# Design review: a minibinder for 4-hydroxy-4-methyl-2-oxoglutarate aldolase

The target is 4-hydroxy-4-methyl-2-oxoglutarate aldolase from Scenedesmaceae.

Target sequence: MPQTADLCDEYIGDIASYVAGDKSVAVLPGVFKCYGGNRSFSGPAFTVRCHECNTLVRRALEGPGEGRVLVVAGGGAMRCALIGDALGELGVRNGWKGIVVDGPIRDSQAMSSMQLGVKALGTCPLKSDKEAADQGQQQVAVQVQGVTVSPGDWVYADWDGILVSKKQLK

Starting binder sequence: MEYKKYYEEYRAARRKLNKALEAGKITGEEYSKRFKEVEEIRDENPDDFDAYFEEFEEEYERRRR

Folding the sequences together gives this model.
Amino acid sequence: MPQTADLCDEYIGDIASYVAGDKSVAVLPGVFKCYGGNRSFSGPAFTVRCHECNTLVRRALEGPGEGRVLVVAGGGAMRCALIGDALGELGVRNGWKGIVVDGPIRDSQAMSSMQLGVKALGTCPLKSDKEAADQGQQQVAVQVQGVTVSPGDWVYADWDGILVSKKQLK
Amino acid sequence: MEYKKYYEEYRAARRKLNKALEAGKITGEEYSKRFKEVEEIRDENPDDFDAYFEEFEEEYERRRR
């Protein structure tokens, strides 16, 4: 996978070009931290929108990843973790390339040794609510830190950040 | 085991749908409609998926210790 900085140079240019452009390649704000064993990862997005309830995160990961990146649009809420070590390992087992969480994770030490990309806003030891009335939606357009991510959009992540593109880059 | 039947059927349906989209044989709109139909396999057979996940968690906890 090319580095995200090199992809920015090739497909975007500088900040002035980005501001003026159509955001077909979007740069997520630099608020995500690396937690997975794979620090660079990319793939088509599978999206989940949820609020403090990870039922659909588990449901997505139960399916075949086939090299996809799970994008969990948690709305930036920081009060509970949307994924822990069991779900991370399920993602590995089912062929997911990575998980981008707009919220916290837990079990970060275990996550750091998994063959999986994990980007999240931070950590929280408290688990999510499985009895929430609104469990969210799978495979819809979601908002992640002000950027729209649609099913099938290409995610590129590394040490420096996360890009979302309407088309496969490289 | 019986829980594997619907779990495997669901995964196969997901793979077939994804392959059709990637090959350009269906639109994103058609994919979304068919995705809801595939999700019915899980919705109609929740015990298979819960049993799978419980077995997975037990295996994971054993390996971790």

All structures and binding outcomes here are computed predictions, not measurements.

## Round 1: Glu39→Asp

Glu39, on binder helix 2, forms a salt bridge with target Arg59 and a hydrogen bond with target Gln138. With Asp in its place, predicted affinity worsens, and the starting design remains the baseline.

Asp39 keeps both interactions. Elsewhere, binder Arg14 gains a hydrogen bond to the backbone of target Ala60, and binder Tyr52 loses contact with target Leu90. Reaching the same partners with a shorter side chain may shift the binder unfavorably.

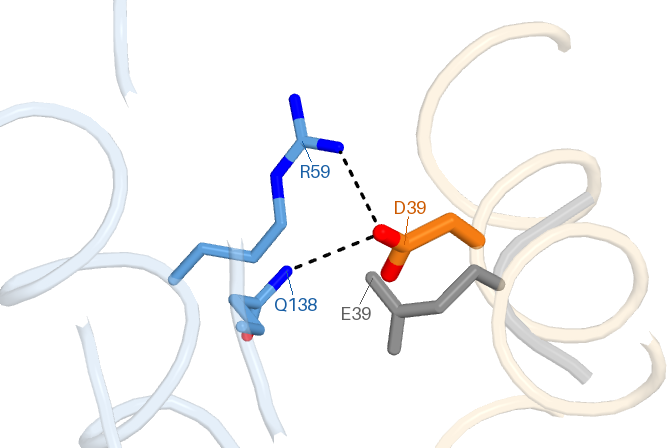
Glu39→Asp, with the old side chain in gray, the new one in orange, and target Arg59 and Gln138 in blue. Here and below, any dashes link polar atoms that lie close in one sampled model; the description keeps to bonds found in a majority of the models.

## Round 2: Asp50→Glu

Asp50, on binder helix 3, pairs with target Arg58. Benchmarked against the baseline, the Glu variant ranks about equally for predicted binding and is not kept.

The salt bridge survives, although binder Tyr52 again leaves target Leu90. This charge pair seems to accommodate either length of acid.

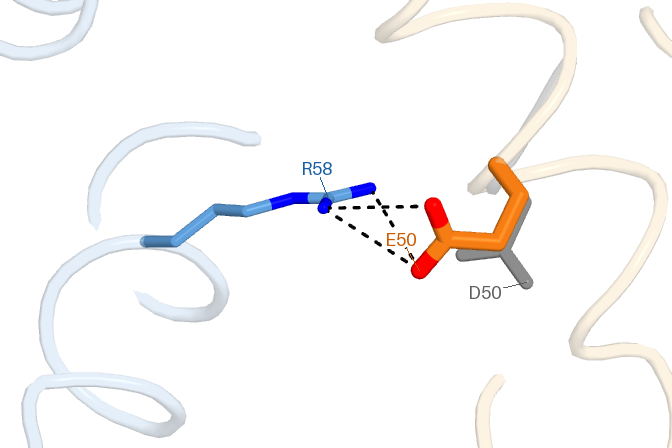
Asp50→Glu beside target Arg58.

## Round 3: Arg11→Gln

Arg11, on binder helix 1, rests against target Pro64 and hydrogen-bonds to target Asn94 and the backbone of Glu62. Calculations indicate that Gln here is roughly neutral toward complex formation, so the baseline stands.

Gln11 retains the backbone bond and touches target Gly63 instead of Pro64 and Asn94. The gains and losses may balance.

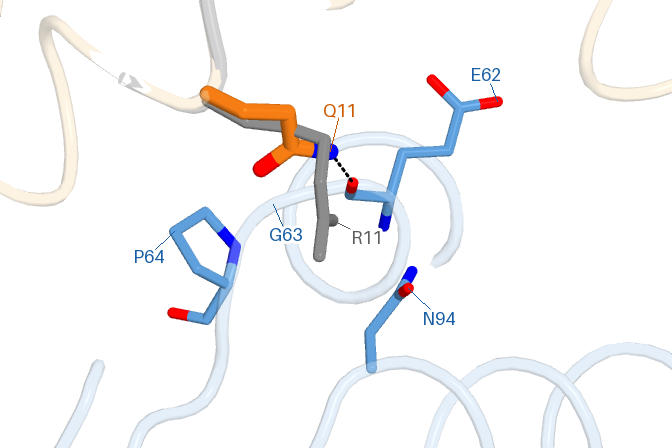
Arg11→Gln with target Glu62, Gly63, Pro64 and Asn94.

## Round 4: Gly28→Met

Gly28, on binder helix 2, has no consistent contact with the target. The Met variant is predicted to bind better and becomes the baseline.

Met28 reaches Pro151 in a target loop, and binder Tyr31 now leans against target Gln139. Covering the proline ring with a nonpolar side chain is the likely benefit, and replacing glycine may also steady the helix.

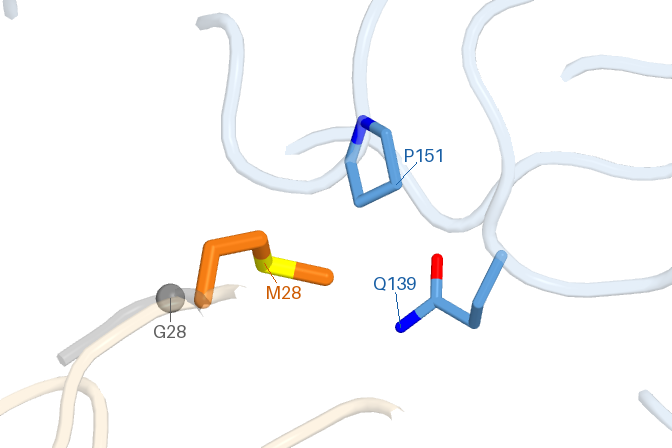
Gly28→Met near target Gln139 and Pro151.

## Round 5: Tyr52→Phe

Tyr52, on binder helix 3, lies against target Leu90. Removing its hydroxyl is expected to leave binding about as strong as the baseline's, and Tyr stays.

Phe52 touches target Leu90 and Arg93, while binder Arg14 loses a contact with target Gly63. The ring common to both residues probably does the useful work.

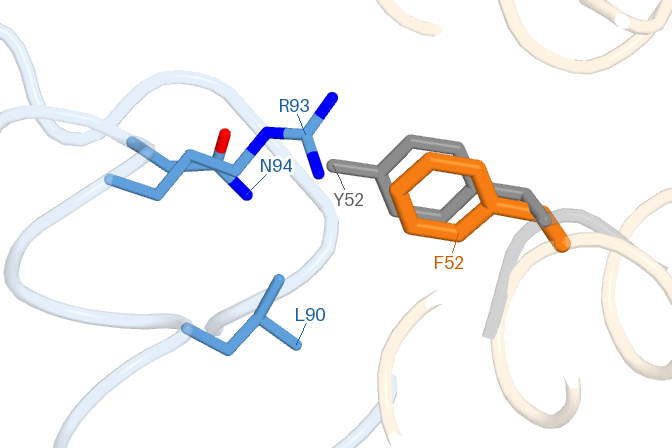
Tyr52→Phe with target Leu90, Arg93 and Asn94.

## Round 6: Phe56→Trp

Phe56, on binder helix 3, sits among Ala86, Glu89, Leu90 and Arg93 of a target helix. For the Trp variant, modelled affinity is lower than the baseline's, and the edit is dropped.

Trp56 still contacts the last three, but meets Ala86 through a hydrogen bond to its backbone. The larger ring may fit this surface less well, at a cost the new bond does not repay. Binder Arg14 also loses target Gly63.

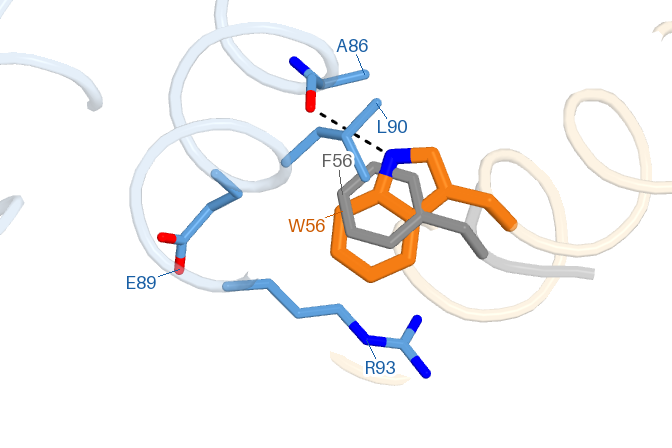
Phe56→Trp among target Ala86, Glu89, Leu90 and Arg93.

## Round 7: Arg42→Phe

Arg42, on binder helix 2, forms a salt bridge with target Glu62 and lies close to the like charges of target Arg58 and Arg59, touching the latter. With Phe, predicted affinity worsens sharply, so Arg stays.

The variant cannot be placed reliably on the target, leaving its contacts unknown. Losing the Glu62 pairing and putting a nonpolar ring among charged groups probably outweighs any relief from repulsion.

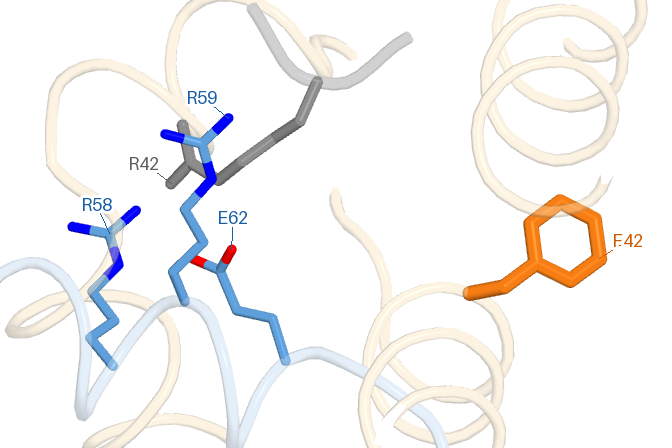
Arg42→Phe laid onto the baseline's pose, with target Arg58, Arg59 and Glu62.

## Round 8: Asn18→Glu

Asn18, on binder helix 1, hydrogen-bonds to target Glu66 and touches target Arg68. Set against the baseline, the Glu variant ranks about level for computed binding and is not adopted.

Glu18 exchanges the Glu66 bond for a salt bridge with Arg68. Binder Arg14 ends up near that same positive charge and loses target Gly63, so the changes may cancel.

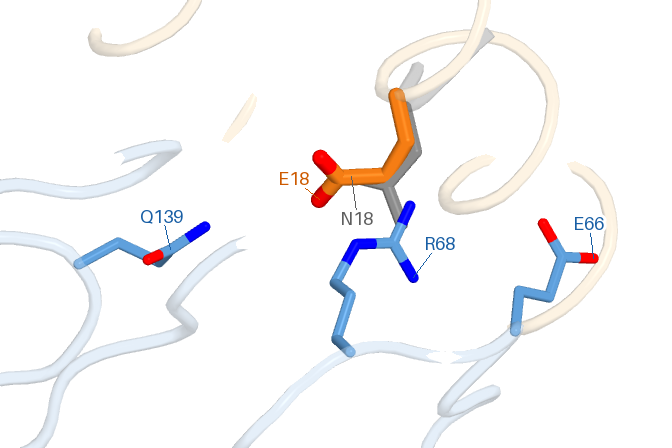
Asn18→Glu with target Glu66, Arg68 and Gln139.

## Round 9: Tyr31→Glu

Tyr31, on binder helix 2, both touches and hydrogen-bonds to target Gln139. Calculations indicate that Glu here strongly disfavors complex formation, and the baseline is unchanged.

No dependable binding arrangement emerges for this variant. The aromatic ring may support the interface or the binder's own fold in a way that a smaller, charged side chain cannot.

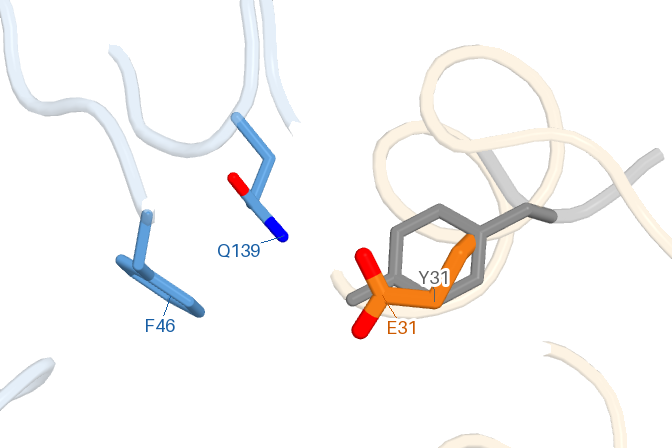
Tyr31→Glu laid onto the baseline's pose, with target Phe46 and Gln139.

## Round 10: Arg11→Gln

This edit recurs on a baseline that now carries Met28. Binder Arg11 still engages target Pro64, Asn94 and the Glu62 backbone. The Gln variant is predicted to bind better, and Gln11 joins Met28 in the baseline.

As before, Gln11 keeps the backbone bond and touches target Gly63. Binder Arg14 loses target Phe46 and Gly63, binder Tyr31 keeps only its hydrogen bond to target Gln139, and binder Glu22 approaches the like charge of target Glu66. These contacts do not explain the gain. The contrast with round 3 suggests dependence on the surrounding sequence, or variation between predictions.

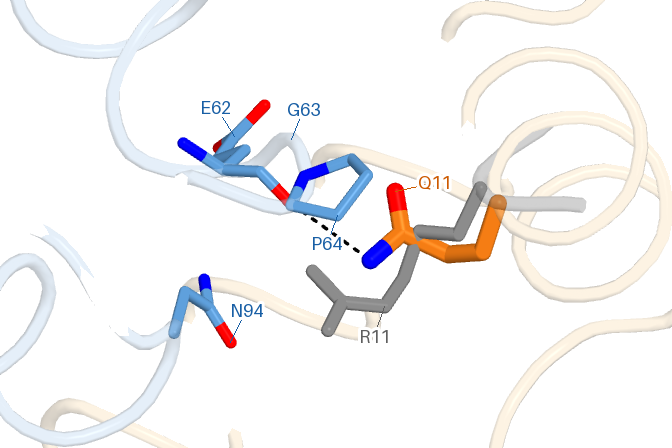
Arg11→Gln beside target Glu62, Gly63, Pro64 and Asn94.

## Round 11: Asn18→Tyr

Binder Asn18 still bonds to target Glu66 and rests against target Arg68. Tyr is expected to leave the binder about as potent as the baseline, and is not carried forward.

Tyr18 lies against both residues without the hydrogen bond. Around target Arg68, binder Tyr31 gains a hydrogen bond, binder Arg14 brings a like charge close, and binder Glu22 loses its salt bridge while also moving clear of Glu66. This looks like another even exchange.

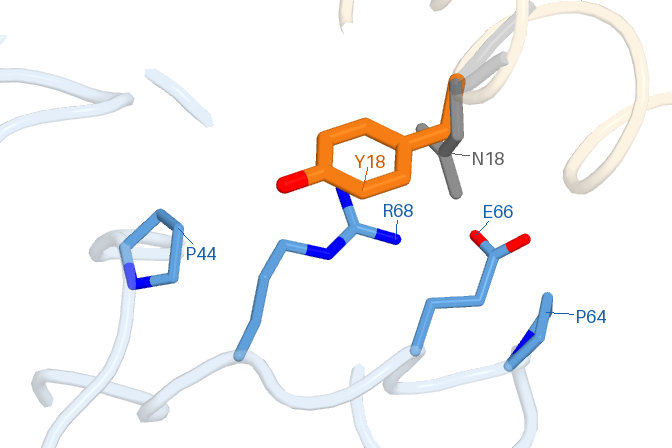
Asn18→Tyr with target Pro44, Pro64, Glu66 and Arg68.

## Round 12: Arg14→Leu

Arg14, on binder helix 1, contacts target Pro64. The Leu variant has lower modelled affinity than the baseline and is set aside.

Leu14 keeps the proline contact, but target Arg68 loses both its contact with binder Asn18 and its salt bridge with binder Glu22. The cost may therefore arise further along the helix.

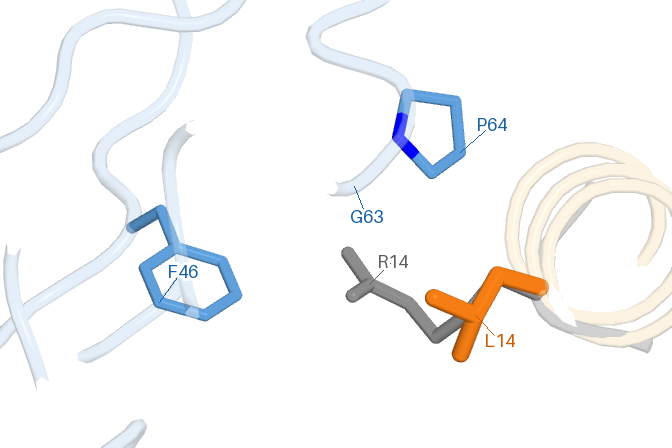
Arg14→Leu near target Phe46, Gly63 and Pro64.

## Round 13: Phe49→Tyr

Phe49, on binder helix 3, hydrogen-bonds through its own backbone to target Arg58. With a hydroxyl added to the ring, predicted affinity falls steeply, so Phe stays.

The backbone bond persists, binder Tyr7 gains a hydrogen bond to target Asn94, and binder Phe56 loses target Ala86. These shifts hardly account for so large a drop. Possibly the hydroxyl disturbs how the binder's helices fit together.

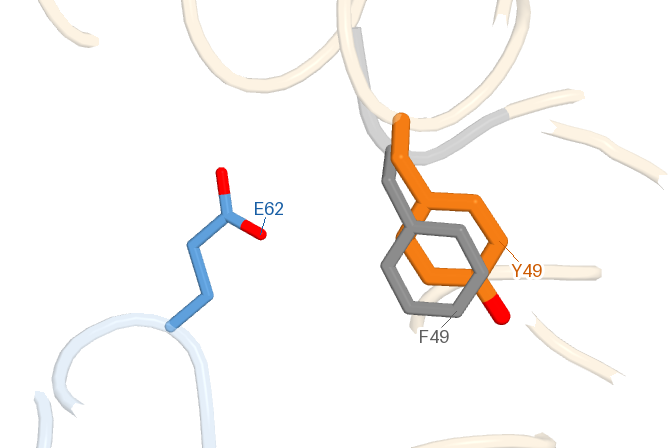
Phe49→Tyr beside target Glu62.

## Round 14: Arg14→Tyr

Binder Arg14, which touches target Pro64, is exchanged here for an aromatic residue. Compared with the baseline, the variant ranks lower for predicted binding and is not kept.

Tyr14 contacts target Gly63, Pro64 and Arg68, hydrogen-bonding to the last. However, binder Asn18 and Glu22 lose Arg68, as they do with Leu14, and binder Tyr31 loses its bond to target Gln139. Both replacements suggest that Arg14 helps preserve its neighbors' interactions.

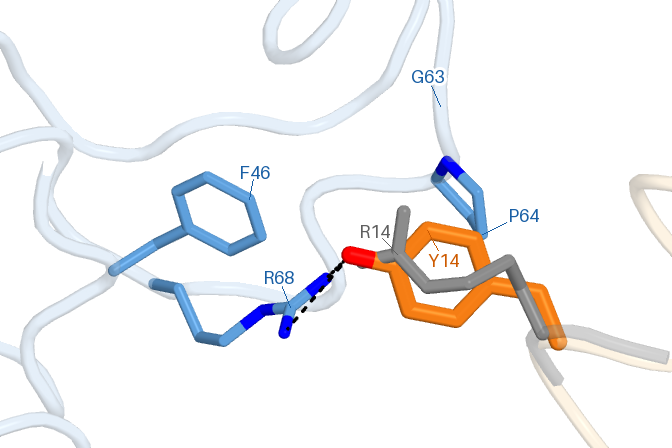
Arg14→Tyr with target Phe46, Gly63, Pro64 and Arg68.

## Round 15: Phe35→Trp

Phe35, on binder helix 2, nestles against target Phe46, Gln138 and Gln139. By calculation, Trp makes complex formation far less favorable, and the baseline stands.

Trp35 keeps Phe46 and Gln138 but loses Gln139, and binder Glu39 no longer bonds to Gln138. Binder Gln11 and Arg14 gain contacts with target Pro64 and Phe46, respectively. The bulkier ring probably disrupts a close fit against the glutamine loop.

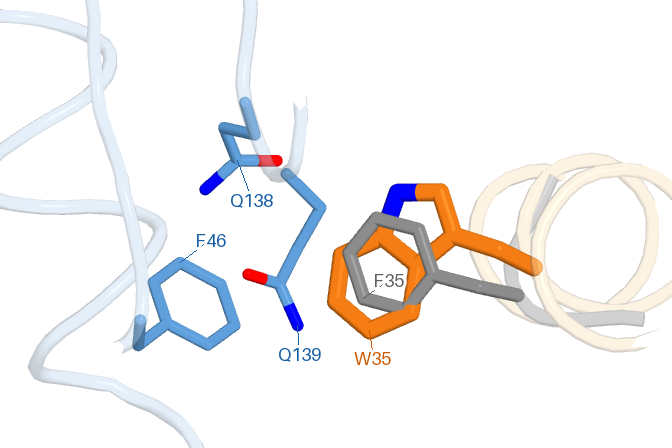
Phe35→Trp among target Phe46, Gln138 and Gln139.

## Round 16: Gln11→Trp

Binder Gln11 bonds to the backbone of target Glu62 and touches target Gly63. The Trp variant is predicted to bind worse, so Gln remains.

Trp11 retains both interactions and adds target Pro64 and Asn94, while binder Arg42 settles against Glu62. The contacts offer no clear reason for the loss, though a rigid ring may suit this loop less than flexible Gln or Arg.

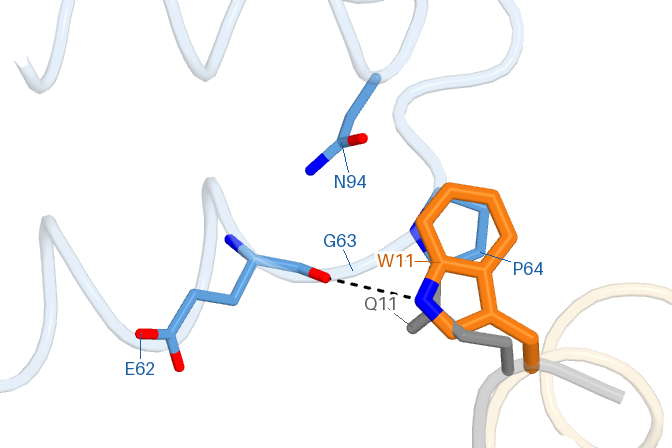
Gln11→Trp with target Glu62, Gly63, Pro64 and Asn94.

## Round 17: Ser32→Leu

Ser32, on binder helix 2, makes no lasting target contact. Leu is expected to strengthen binding relative to the baseline, and the edit is kept.

Leu32 touches target Gln139 and Pro151, one helical turn from binder Met28. Extending this nonpolar patch appears to outweigh the loss of binder Tyr31's hydrogen bond to Gln139.

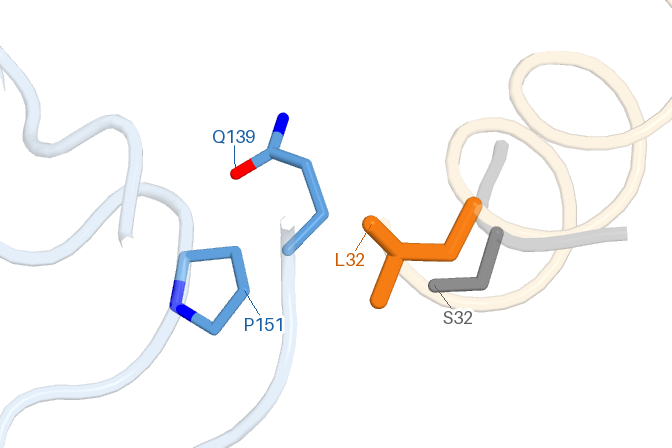
Ser32→Leu beside target Gln139 and Pro151.

## The resulting design

The best design is Arg11→Gln + Gly28→Met + Ser32→Leu. Its predicted binding is far better than the starting design's, and its interface is modelled with confidence.

Final sequence: MEYKKYYEEYQAARRKLNKALEAGKITMEEYLKRFKEVEEIRDENPDDFDAYFEEFEEEYERRRR

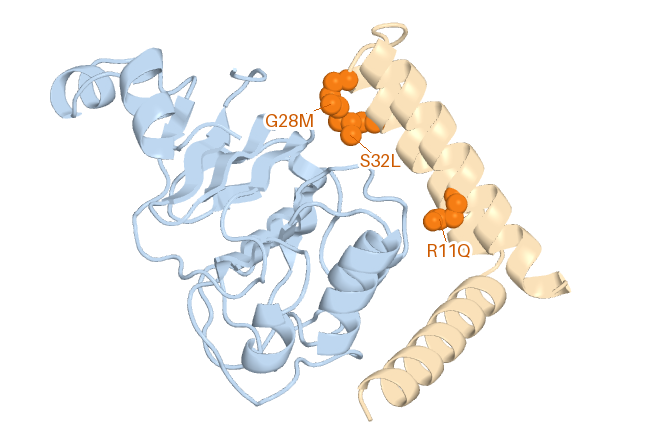
The final complex, with the target in pale blue, the binder in pale orange and the changed side chains as orange spheres.

## What this target wants from a binder

The predictions favor nonpolar side chains at binder positions 28 and 32, covering target Pro151. They also favor Gln at 11, though its advantage appears only with Met28 present.

The modelled aromatic contacts come from binder Phe35, against target Phe46, Gln138 and Gln139, and from binder Tyr52, Phe53, Phe56 and Tyr60 along the target helix spanning Asp85 to Arg93. Phe is preferred to Trp at 35 and 56, position 52 accepts Tyr or Phe, and 53 and 60 are untested.

Among the charged contacts, the predictions favor binder Arg42 opposite target Glu62, Glu over Asp at 39 opposite target Arg59, and either acid at 50 opposite target Arg58. Binder Arg14 is best retained, while position 18 accepts Asn, Glu or Tyr.

The edits most to avoid are Arg42→Phe, Tyr31→Glu, Phe49→Tyr and Phe35→Trp, which bring the largest predicted losses. Large rings at binder positions 11 and 14 add contacts yet lower predicted affinity. Overall, the predictions reward nonpolar reach from previously unengaged positions on helix 2 more than extra bulk at established contacts.